A tryptophan sits amid the mostly helical surface that this minibinder is modelled to cover, with a methionine and small nonpolar residues beside it and arginines around the edges. The target is a transglycosylase from Alphaproteobacteria. All structures and effects on binding described here come from computer prediction and its scoring of the interface, not from measurement.

Target sequence: MPPITRRSAIALMLAAAGCGRNSAEASPQPALYPGETPEMRGLVRKYAAVHGIPESLLHRVIQRESDYRANLRAGPYYGLMQILPATAREMGFRGNPNELLDAETNLIYAGRYLRGAWLVSGGDEAAAVMWYARGYYYEAKRLGLLEETGVGG

Starting binder: MIEEIKRLIKEGKYAEAMELFKELARATGHEYFAEEDLDPEDEDEVETFLFMFEFLLEEIEKQ

Computed backbone of the complex, before any changes:
């Protein structure tokens, strides 16, 4: 019996497992983006999952719209994702517009609108960002997605 | 190619501008924008095309 062949194979497999564990621990969370807080990261992760959209897409829109400034008012646009109050109402919002300056409230309703842009884009993140910024009612209509997106409703 | 698309837009030749825009989108790796079929005689769809063109220019600048 060659004792080295069997024992070496087992020892090698255990050593590889140890190395893989170290790599996984080093990278589970990306560093916070400029302007992002740990609390904000938790909200972005939560609402990406709630709305069934890529976390990267949600970050991309937030960075384009407010740079994580939940209190931002720019003309008629409100908060983290710079949503119009009328658009938020289409997504089911029934409060006062200033409530859209709360990060979680914004993520609920503007995140739902972004889900619609994601559907219209067929899963292309750049196109989803474009449709969120442009508005997608006519494209949703062309695609037969008015019910799924809830726009025009 | 970009300057020719701009010229066609300025001349109101939207069908030709849209076809050349699709070629630009393919050449820059943006297949979604190349596959979008917009009606050059529908005012709302022309406005969507114009928005798409400006957005694609921004995306290309990032590359």
């Amino acid at each position: 019996m060659p004792p080295i062949t069997r024992r070496s194979a087992i020892a090698l497999m255990l050593a590889a497992a140890g190395c893989g564990r170290n790599s996984a621990e080093a990278s589970p969370q990306p560093a916070l983006y400029p302007g992002e807080t740990p609390e904000m990261r938790g909200l972005v992760r939560k609402y990406a999952a709630v709305h069934g959209i890529p976390e990267s897409l949600l970050h991309r829109v937030i960075q384009r719209e407010s740079d994580y400034r939940a209190n931002l008012r720019a003309g008629p646009y409100y908060g983290l994702m710079q949503i119009l109050p009328a658009t938020a109402r289409e997504m089911g919002f029934r409060g006062n517009p200033n409530e859209l300056l709360d990060a979680e409230t914004n993520l609920i309703y503007a995140g739902r609108y972004l889900r619609g842009a994601w559907l219209v884009s067929g899963g292309d993140e750049a196109a989803a960002v474009m449709w969120y910024a442009r508005g997608y009612y006519y494209e949703a209509k062309r695609l037969g997605l008015l019910e799924e997106t809830g726009v025009g409703g | 190619m970009i300057e020719e698309i701009k010229r066609l837009i300025k001349e109101g030749k939207y069908a030709e501008a849209m076809e050349l825009f699709k070629e630009l989108a393919r050449a820059t790796g943006h297949e979604y924008f190349a596959e979008e079929d917009l009606d050059p005689e529908d005012e709302d769809e022309v406005e969507t095309f114009l928005f798409m063109f400006e957005f694609l220019l921004e995306e290309i600048e990032k590359q």

That tryptophan is the target's Trp131. The starting binder meets the site with helix 3 (Tyr32, Phe33), a loop (Glu36) and helix 4 (Thr48 onward). Each design is made from the best design so far and compared with it, and mutations always refer to the binder.

## Design 1: position 32

With p.Tyr32Glu, the design is far inferior by the score. In helix 3, Tyr32 rests against the target's Ser121, Asp124 and Ala127 and hydrogen-bonds to Trp131. Glutamate leaves the binder without a reliable predicted placement, plausibly because it removes a broad ring and brings negative charge near Asp124.

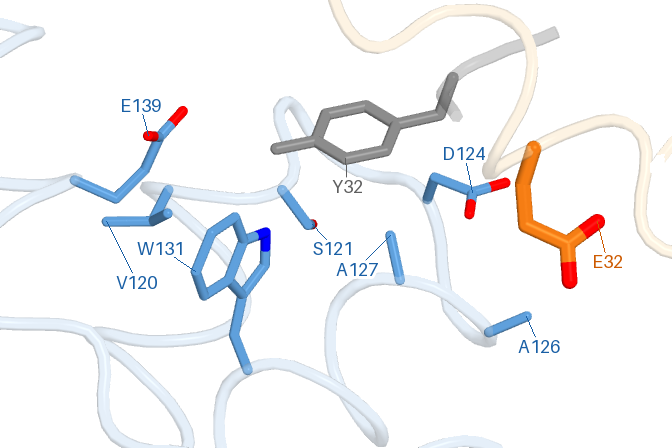
The site of p.Tyr32Glu near target Ser121, Asp124, Ala127 and Trp131, with the old side chain gray, the new one orange and target residues blue. Only one of the repeated predictions is pictured each time, with dashes for its possible hydrogen bonds; the text goes by what most predictions agree on, which may be fewer bonds.

## Design 2: positions 30 and 37

Together, p.His30Met and p.Asp37Glu make a design that is superior by the score, and both are carried forward. In the loops, Met30 grazes the target's Ala126, where histidine had no lasting contact, while Glu37 loses aspartate's faint touch on target Arg142. Binder Lys62 also comes near the like-charged target Arg64. These contacts do not explain the gain, and neither mutation can be credited alone.

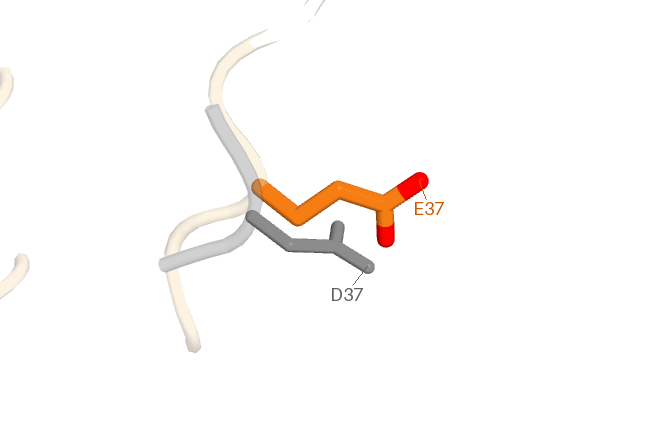
The site of p.Asp37Glu, with no target residue near enough to draw.

## Design 3: positions 32 and 51

The pair p.Tyr32Ala and p.Phe51Tyr is much inferior by the score. Alanine removes the ring at 32, while tyrosine adds a hydroxyl to a helix 4 ring that lies against the target's Met130, Ala133 and Arg134. The predicted arrangement becomes uncertain, and either change could be responsible.

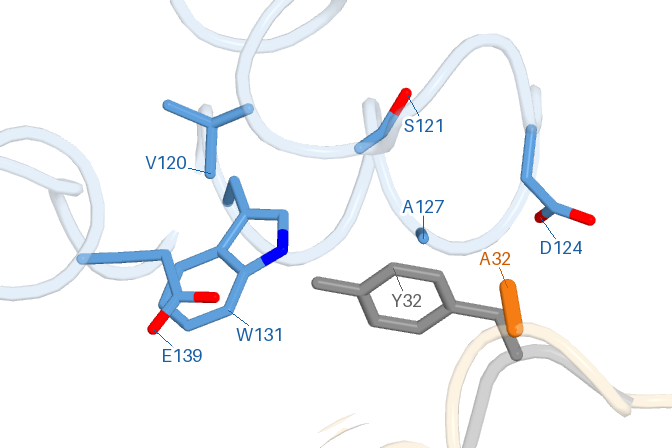
The mutation p.Tyr32Ala beside target Ser121, Asp124, Ala127 and Trp131.

## Design 4: position 59

Shortening a helix 4 acid by p.Glu59Asp gives a design greatly inferior by the score. Yet Asp59 keeps glutamate's salt bridge to the target's Arg60, and binder Tyr32 gains packing on target Trp131. The contacts offer no explanation, although aspartate generally suits helices less well than glutamate.

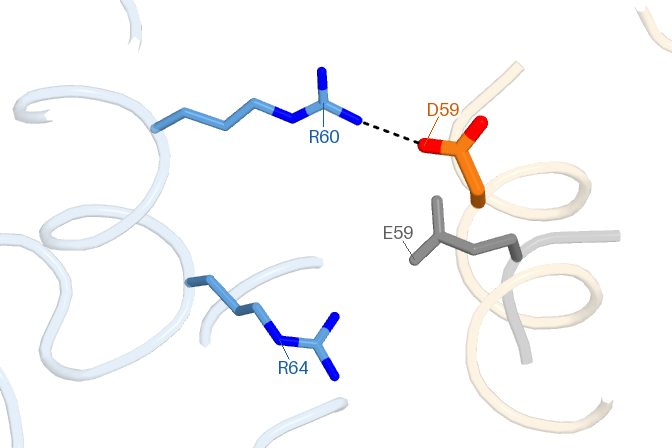
The mutation p.Glu59Asp with target Arg60 and Arg64.

## Design 5: positions 33, 47 and 55

Combining p.Phe33Met, p.Glu47Asp and p.Phe55Ile proves far inferior by the score. Phe33 in helix 3 covers the target's Ala126, Ala127 and Met130. In helix 4, Phe55 covers target Arg64, Ala126, Val129 and Met130, and Glu47 brushes target Arg134. The variant has no dependable placement. Losing two rings from one nonpolar patch is a likely cause, but the mutations cannot be separated.

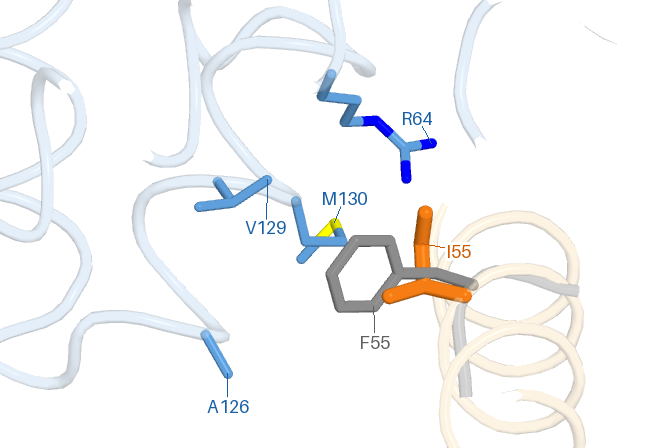
The mutation p.Phe55Ile, overlaid on the earlier pose, with target Arg64, Ala126, Val129 and Met130.

## Design 6: position 32

By the score, p.Tyr32Met is inferior by a wide margin. Of tyrosine's target partners, methionine keeps only Asp124, losing Ser121, Ala127 and the hydrogen bond to Trp131. Binder Met52 also parts from target Trp131, and binder Phe55 from target Ala126. This suggests that tyrosine helps seat the neighbouring helix as well as its own.

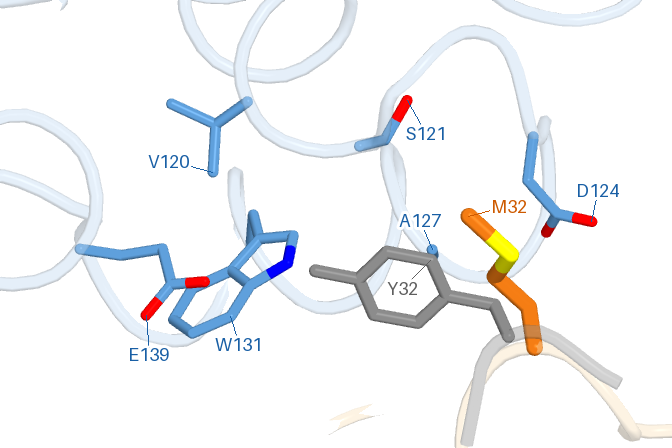
The mutation p.Tyr32Met among target Ser121, Asp124, Ala127 and Trp131.

## Design 7: position 59

The mutation p.Glu59Trp leaves the score essentially level and is not kept. The salt bridge to the target's Arg60 gives way to packing against Arg60, Ala126 and Val129, apparently an even trade. Since the shorter aspartate fares badly, reach may matter more here than charge.

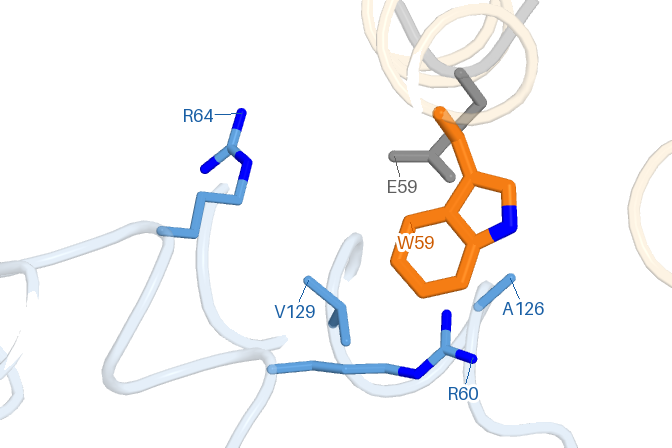
The mutation p.Glu59Trp with target Arg60, Arg64, Ala126 and Val129.

## Design 8: position 51

On its own, p.Phe51Leu is markedly inferior by the score. Phenylalanine spans the target's Met130, Ala133 and Arg134, whereas the leucine variant cannot be placed with confidence. Leucine is nonpolar too, so the ring's size and flat face are probably what this spot needs.

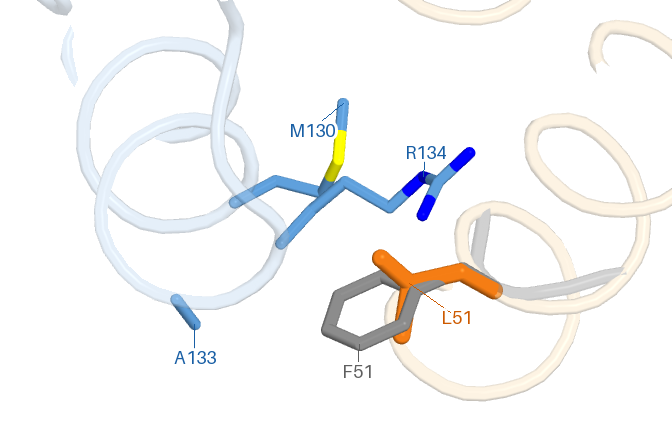
The mutation p.Phe51Leu, overlaid on the earlier pose, with target Met130, Ala133 and Arg134.

## Design 9: position 33

The same exchange in helix 3, p.Phe33Leu, yields a far inferior design by the score. The modelled fit over the target's Ala126, Ala127 and Met130 gives way to an uncertain placement. Alanines offer little side chain of their own, so the binder may need a broad ring to make close contact.

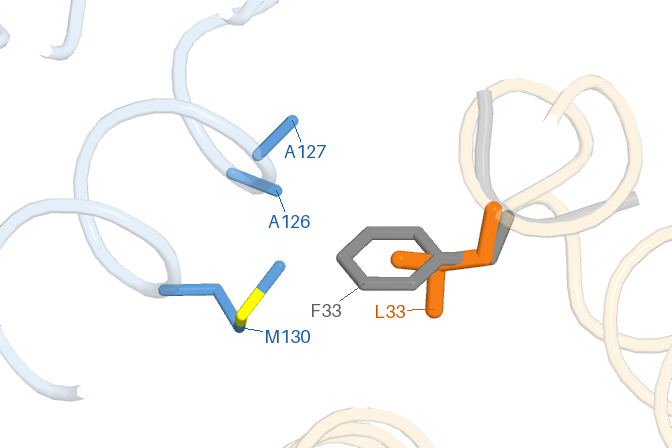
The mutation p.Phe33Leu, overlaid on the earlier pose, with target Ala126, Ala127 and Met130.

## Design 10: positions 36, 55 and 59

A design carrying p.Glu36Arg, p.Phe55Lys and p.Glu59Asn is much inferior by the score. It removes the acids that pair with the target's Arg142 and Arg60, and puts a charge where Phe55 covers target Val129 and Met130. No convincing complex is predicted. Added positive charge seems ill suited to an arginine-rimmed site, though no single mutation can be blamed.

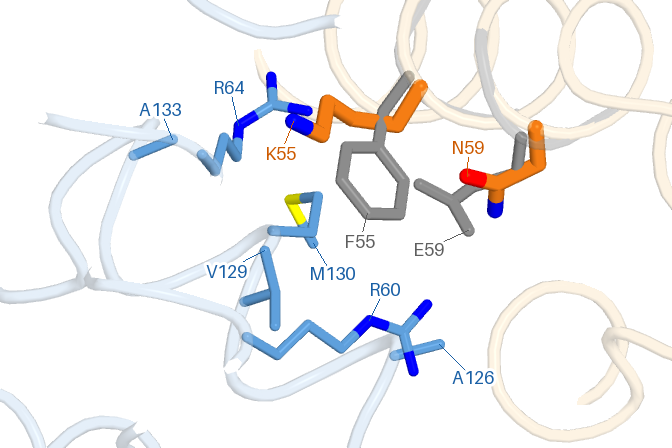
The mutations p.Phe55Lys and p.Glu59Asn, overlaid on the earlier pose, with target Arg60, Arg64, Ala126, Val129 and Met130.

## Design 11: position 36

Trimming a loop residue by p.Glu36Ala is superior by the score, and the mutation is retained. Glutamate forms a salt bridge with the target's Arg142 but also lies near its Glu139, while alanine makes no persistent contact. Relief from that repulsion may outweigh the lost bridge.

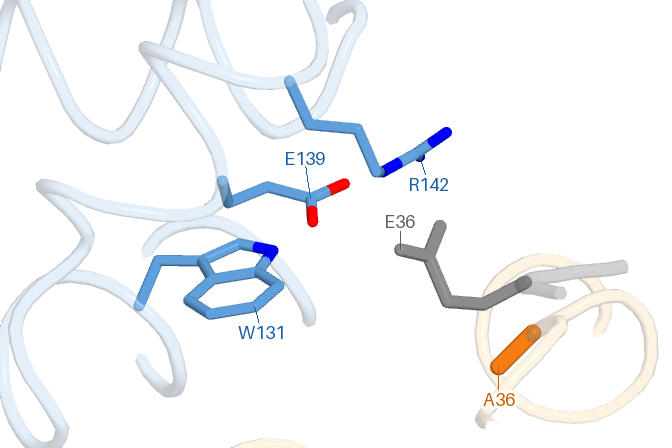
The mutation p.Glu36Ala near target Trp131, Glu139 and Arg142.

## Design 12: position 58

With p.Glu58Tyr in helix 4, the design is inferior by the score. Glutamate's salt bridge to the target's Arg64 dwindles to a glancing contact, and the binder shifts position. The charge pair seems to help hold this end of the helix in place.

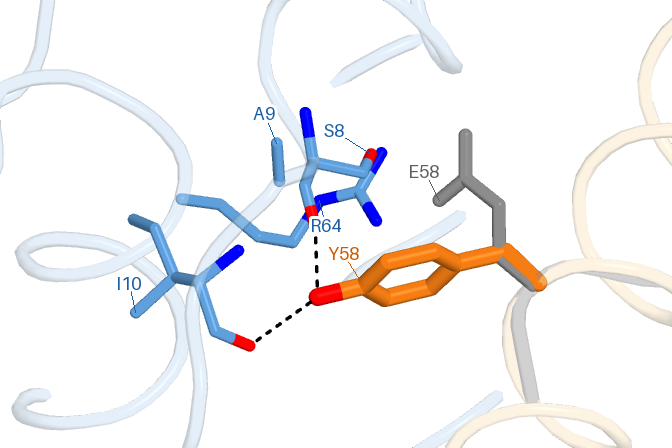
The mutation p.Glu58Tyr, with the old binder overlaid on the new pose, near target Ser8, Ala9, Ile10 and Arg64.

## Design 13: position 48

The helix 4 mutation p.Thr48Ile comes out superior by the score and joins the best design so far. Threonine lies against the target's Trp131 and hydrogen-bonds to Arg134, whereas isoleucine packs against both and reaches Tyr138. Binder Glu45 gains packing and a hydrogen bond with that tyrosine, while binder Asp44 loses a salt bridge to target Arg134. Fuller nonpolar contact appears to repay the lost polar interactions.

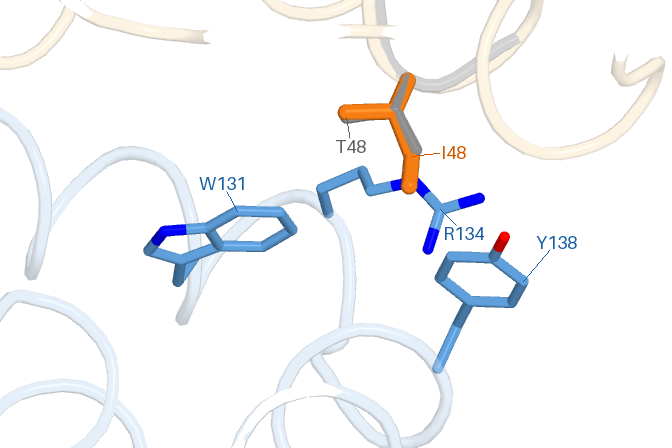
The mutation p.Thr48Ile, with the old binder overlaid on the new pose, against target Trp131, Arg134 and Tyr138.

## Design 14: positions 32, 48 and 51

Taken together, p.Tyr32Phe, p.Ile48Glu and p.Phe51Tyr are far inferior by the score. Position 32 loses the hydroxyl that probably bonds to the target's Trp131, position 48 puts charge against that same ring, and position 51 gains a hydroxyl near target Met130 and Ala133. The placement becomes unreliable, but the cost of each change remains unknown.

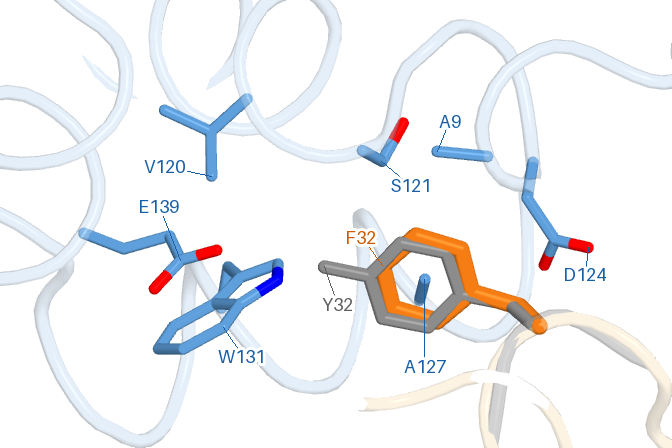
The mutation p.Tyr32Phe, overlaid on the earlier pose, with target Ser121, Asp124, Ala127 and Trp131.

## Design 15: positions 37 and 47

By the score, p.Glu37Ile with p.Glu47Leu is greatly inferior. Glu37 has no regular target partner, but Glu47 by now forms a salt bridge with the target's Arg134. With both acids gone, the prediction settles on no trustworthy arrangement. The lost bridge is one possible cause, and an altered loop is another.

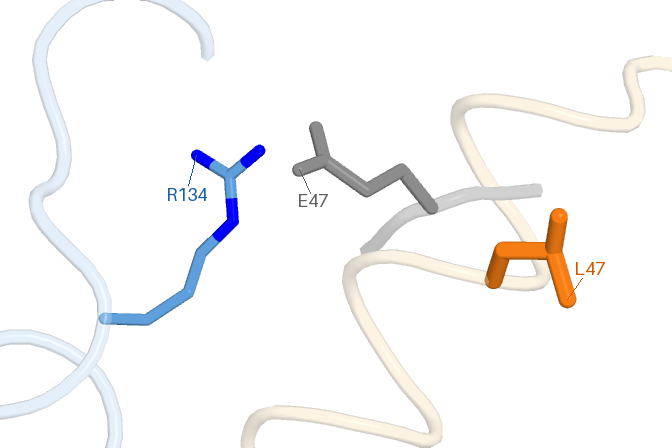
The mutation p.Glu47Leu, overlaid on the earlier pose, beside target Arg134.

## Design 16: positions 32, 33 and 37

Introducing p.Tyr32Leu, p.Phe33Met and p.Glu37Met makes the design much inferior by the score. Helix 3 loses both rings that cover the target from Ser121 to Trp131, the loop loses an acid that makes no steady contact, and the binder's position is left in doubt. This agrees with the single mutations at 32 and 33, without isolating any of these three.

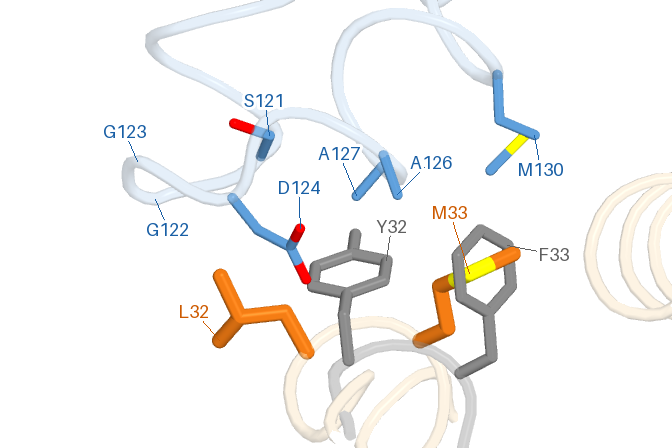
The mutations p.Tyr32Leu and p.Phe33Met near target Ser121, Asp124, Ala126, Ala127 and Met130.

## Design 17: position 55

The single mutation p.Phe55Thr is inferior by the score, and by a long way. Phenylalanine covers the target's Ala126, Val129 and Met130, while the threonine variant finds no secure placement. A small, polar side chain presumably leaves this hydrophobic patch poorly covered.

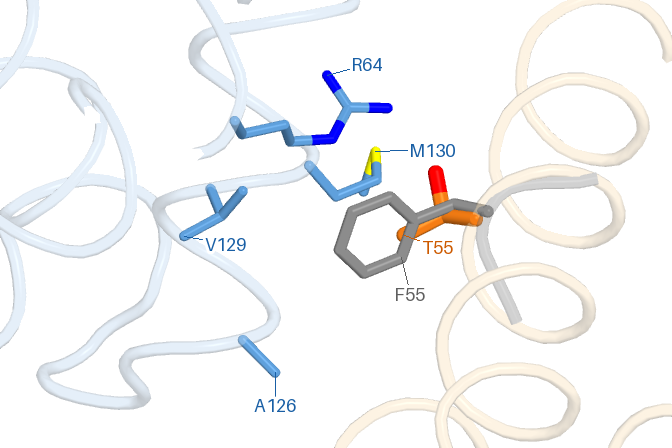
The mutation p.Phe55Thr, overlaid on the earlier pose, with target Arg64, Ala126, Val129 and Met130.

## Design 18: positions 28, 36 and 52

The combination of p.Thr28Ser, p.Ala36Met and p.Met52Ala is superior by the score, and all three are kept. Position 28, in helix 2, has no stable target contact before or after. Met36 gains a light touch on the target's Trp131, while position 52 in helix 4 goes from packing on target Met130 to just skimming it. The source of the gain is unclear, but bulk at 52 is dispensable in this setting.

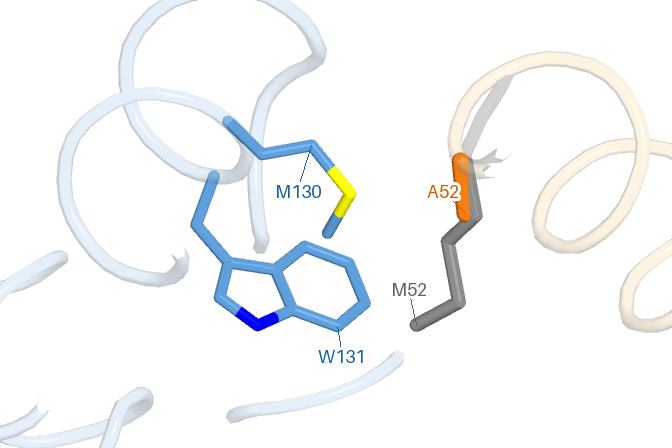
The mutation p.Met52Ala beside target Met130 and Trp131.

## Design 19: positions 36 and 58

Pairing p.Met36Gln with p.Glu58Lys gives a result far inferior by the score. Position 36 exchanges slight contact with the target's Trp131 for slight contact with Glu139 and Arg142. Lys58 replaces the salt bridge to target Arg64 with a like-charge encounter. That reversal is the likelier cause, given the tyrosine result at 58, although glutamine may contribute.

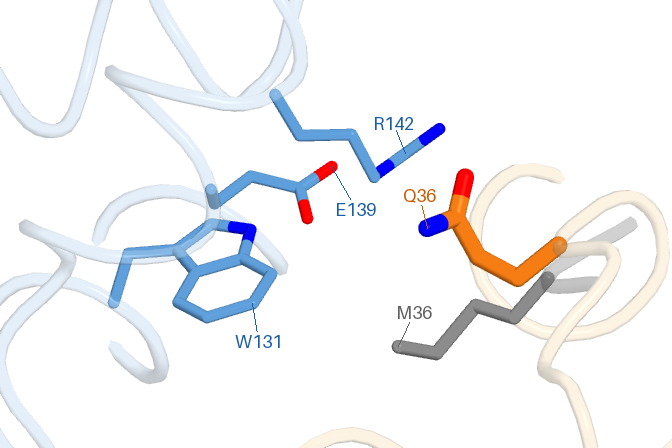
The mutation p.Met36Gln near target Trp131, Glu139 and Arg142.

## The resulting binder

The best design overall is design 18, which is far superior to the start by the score and has a confidently predicted interface. Relative to the start, it carries p.Thr28Ser, p.His30Met, p.Glu36Met, p.Asp37Glu, p.Thr48Ile and p.Met52Ala.

Final binder: MIEEIKRLIKEGKYAEAMELFKELARASGMEYFAEMELDPEDEDEVEIFLFAFEFLLEEIEKQ

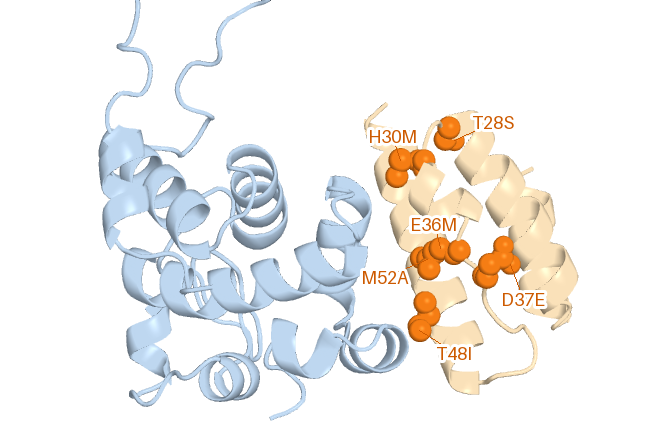
The whole final complex, with the target pale blue, the binder pale orange and side chains that differ from the start as orange spheres.

The predictions favor an aromatic core around the target's Met130 and Trp131. Binder position 32 prefers tyrosine, which packs and hydrogen-bonds, and positions 33, 51 and 55 prefer phenylalanine. Isoleucine at 48 extends this nonpolar contact to target Tyr138, which binder Asp44 and Glu45 also meet. Around the rim, glutamates at 47, 58 and 59 pair with target Arg134, Arg64 and Arg60, respectively. The evidence is most direct for 58, while 59 accepts tryptophan equally well.

For predicted binding, avoid replacing the core rings with smaller or non-aromatic side chains, shortening 59 to aspartate, placing an acid at 36 beside target Glu139, or facing the target's arginines with positive charge.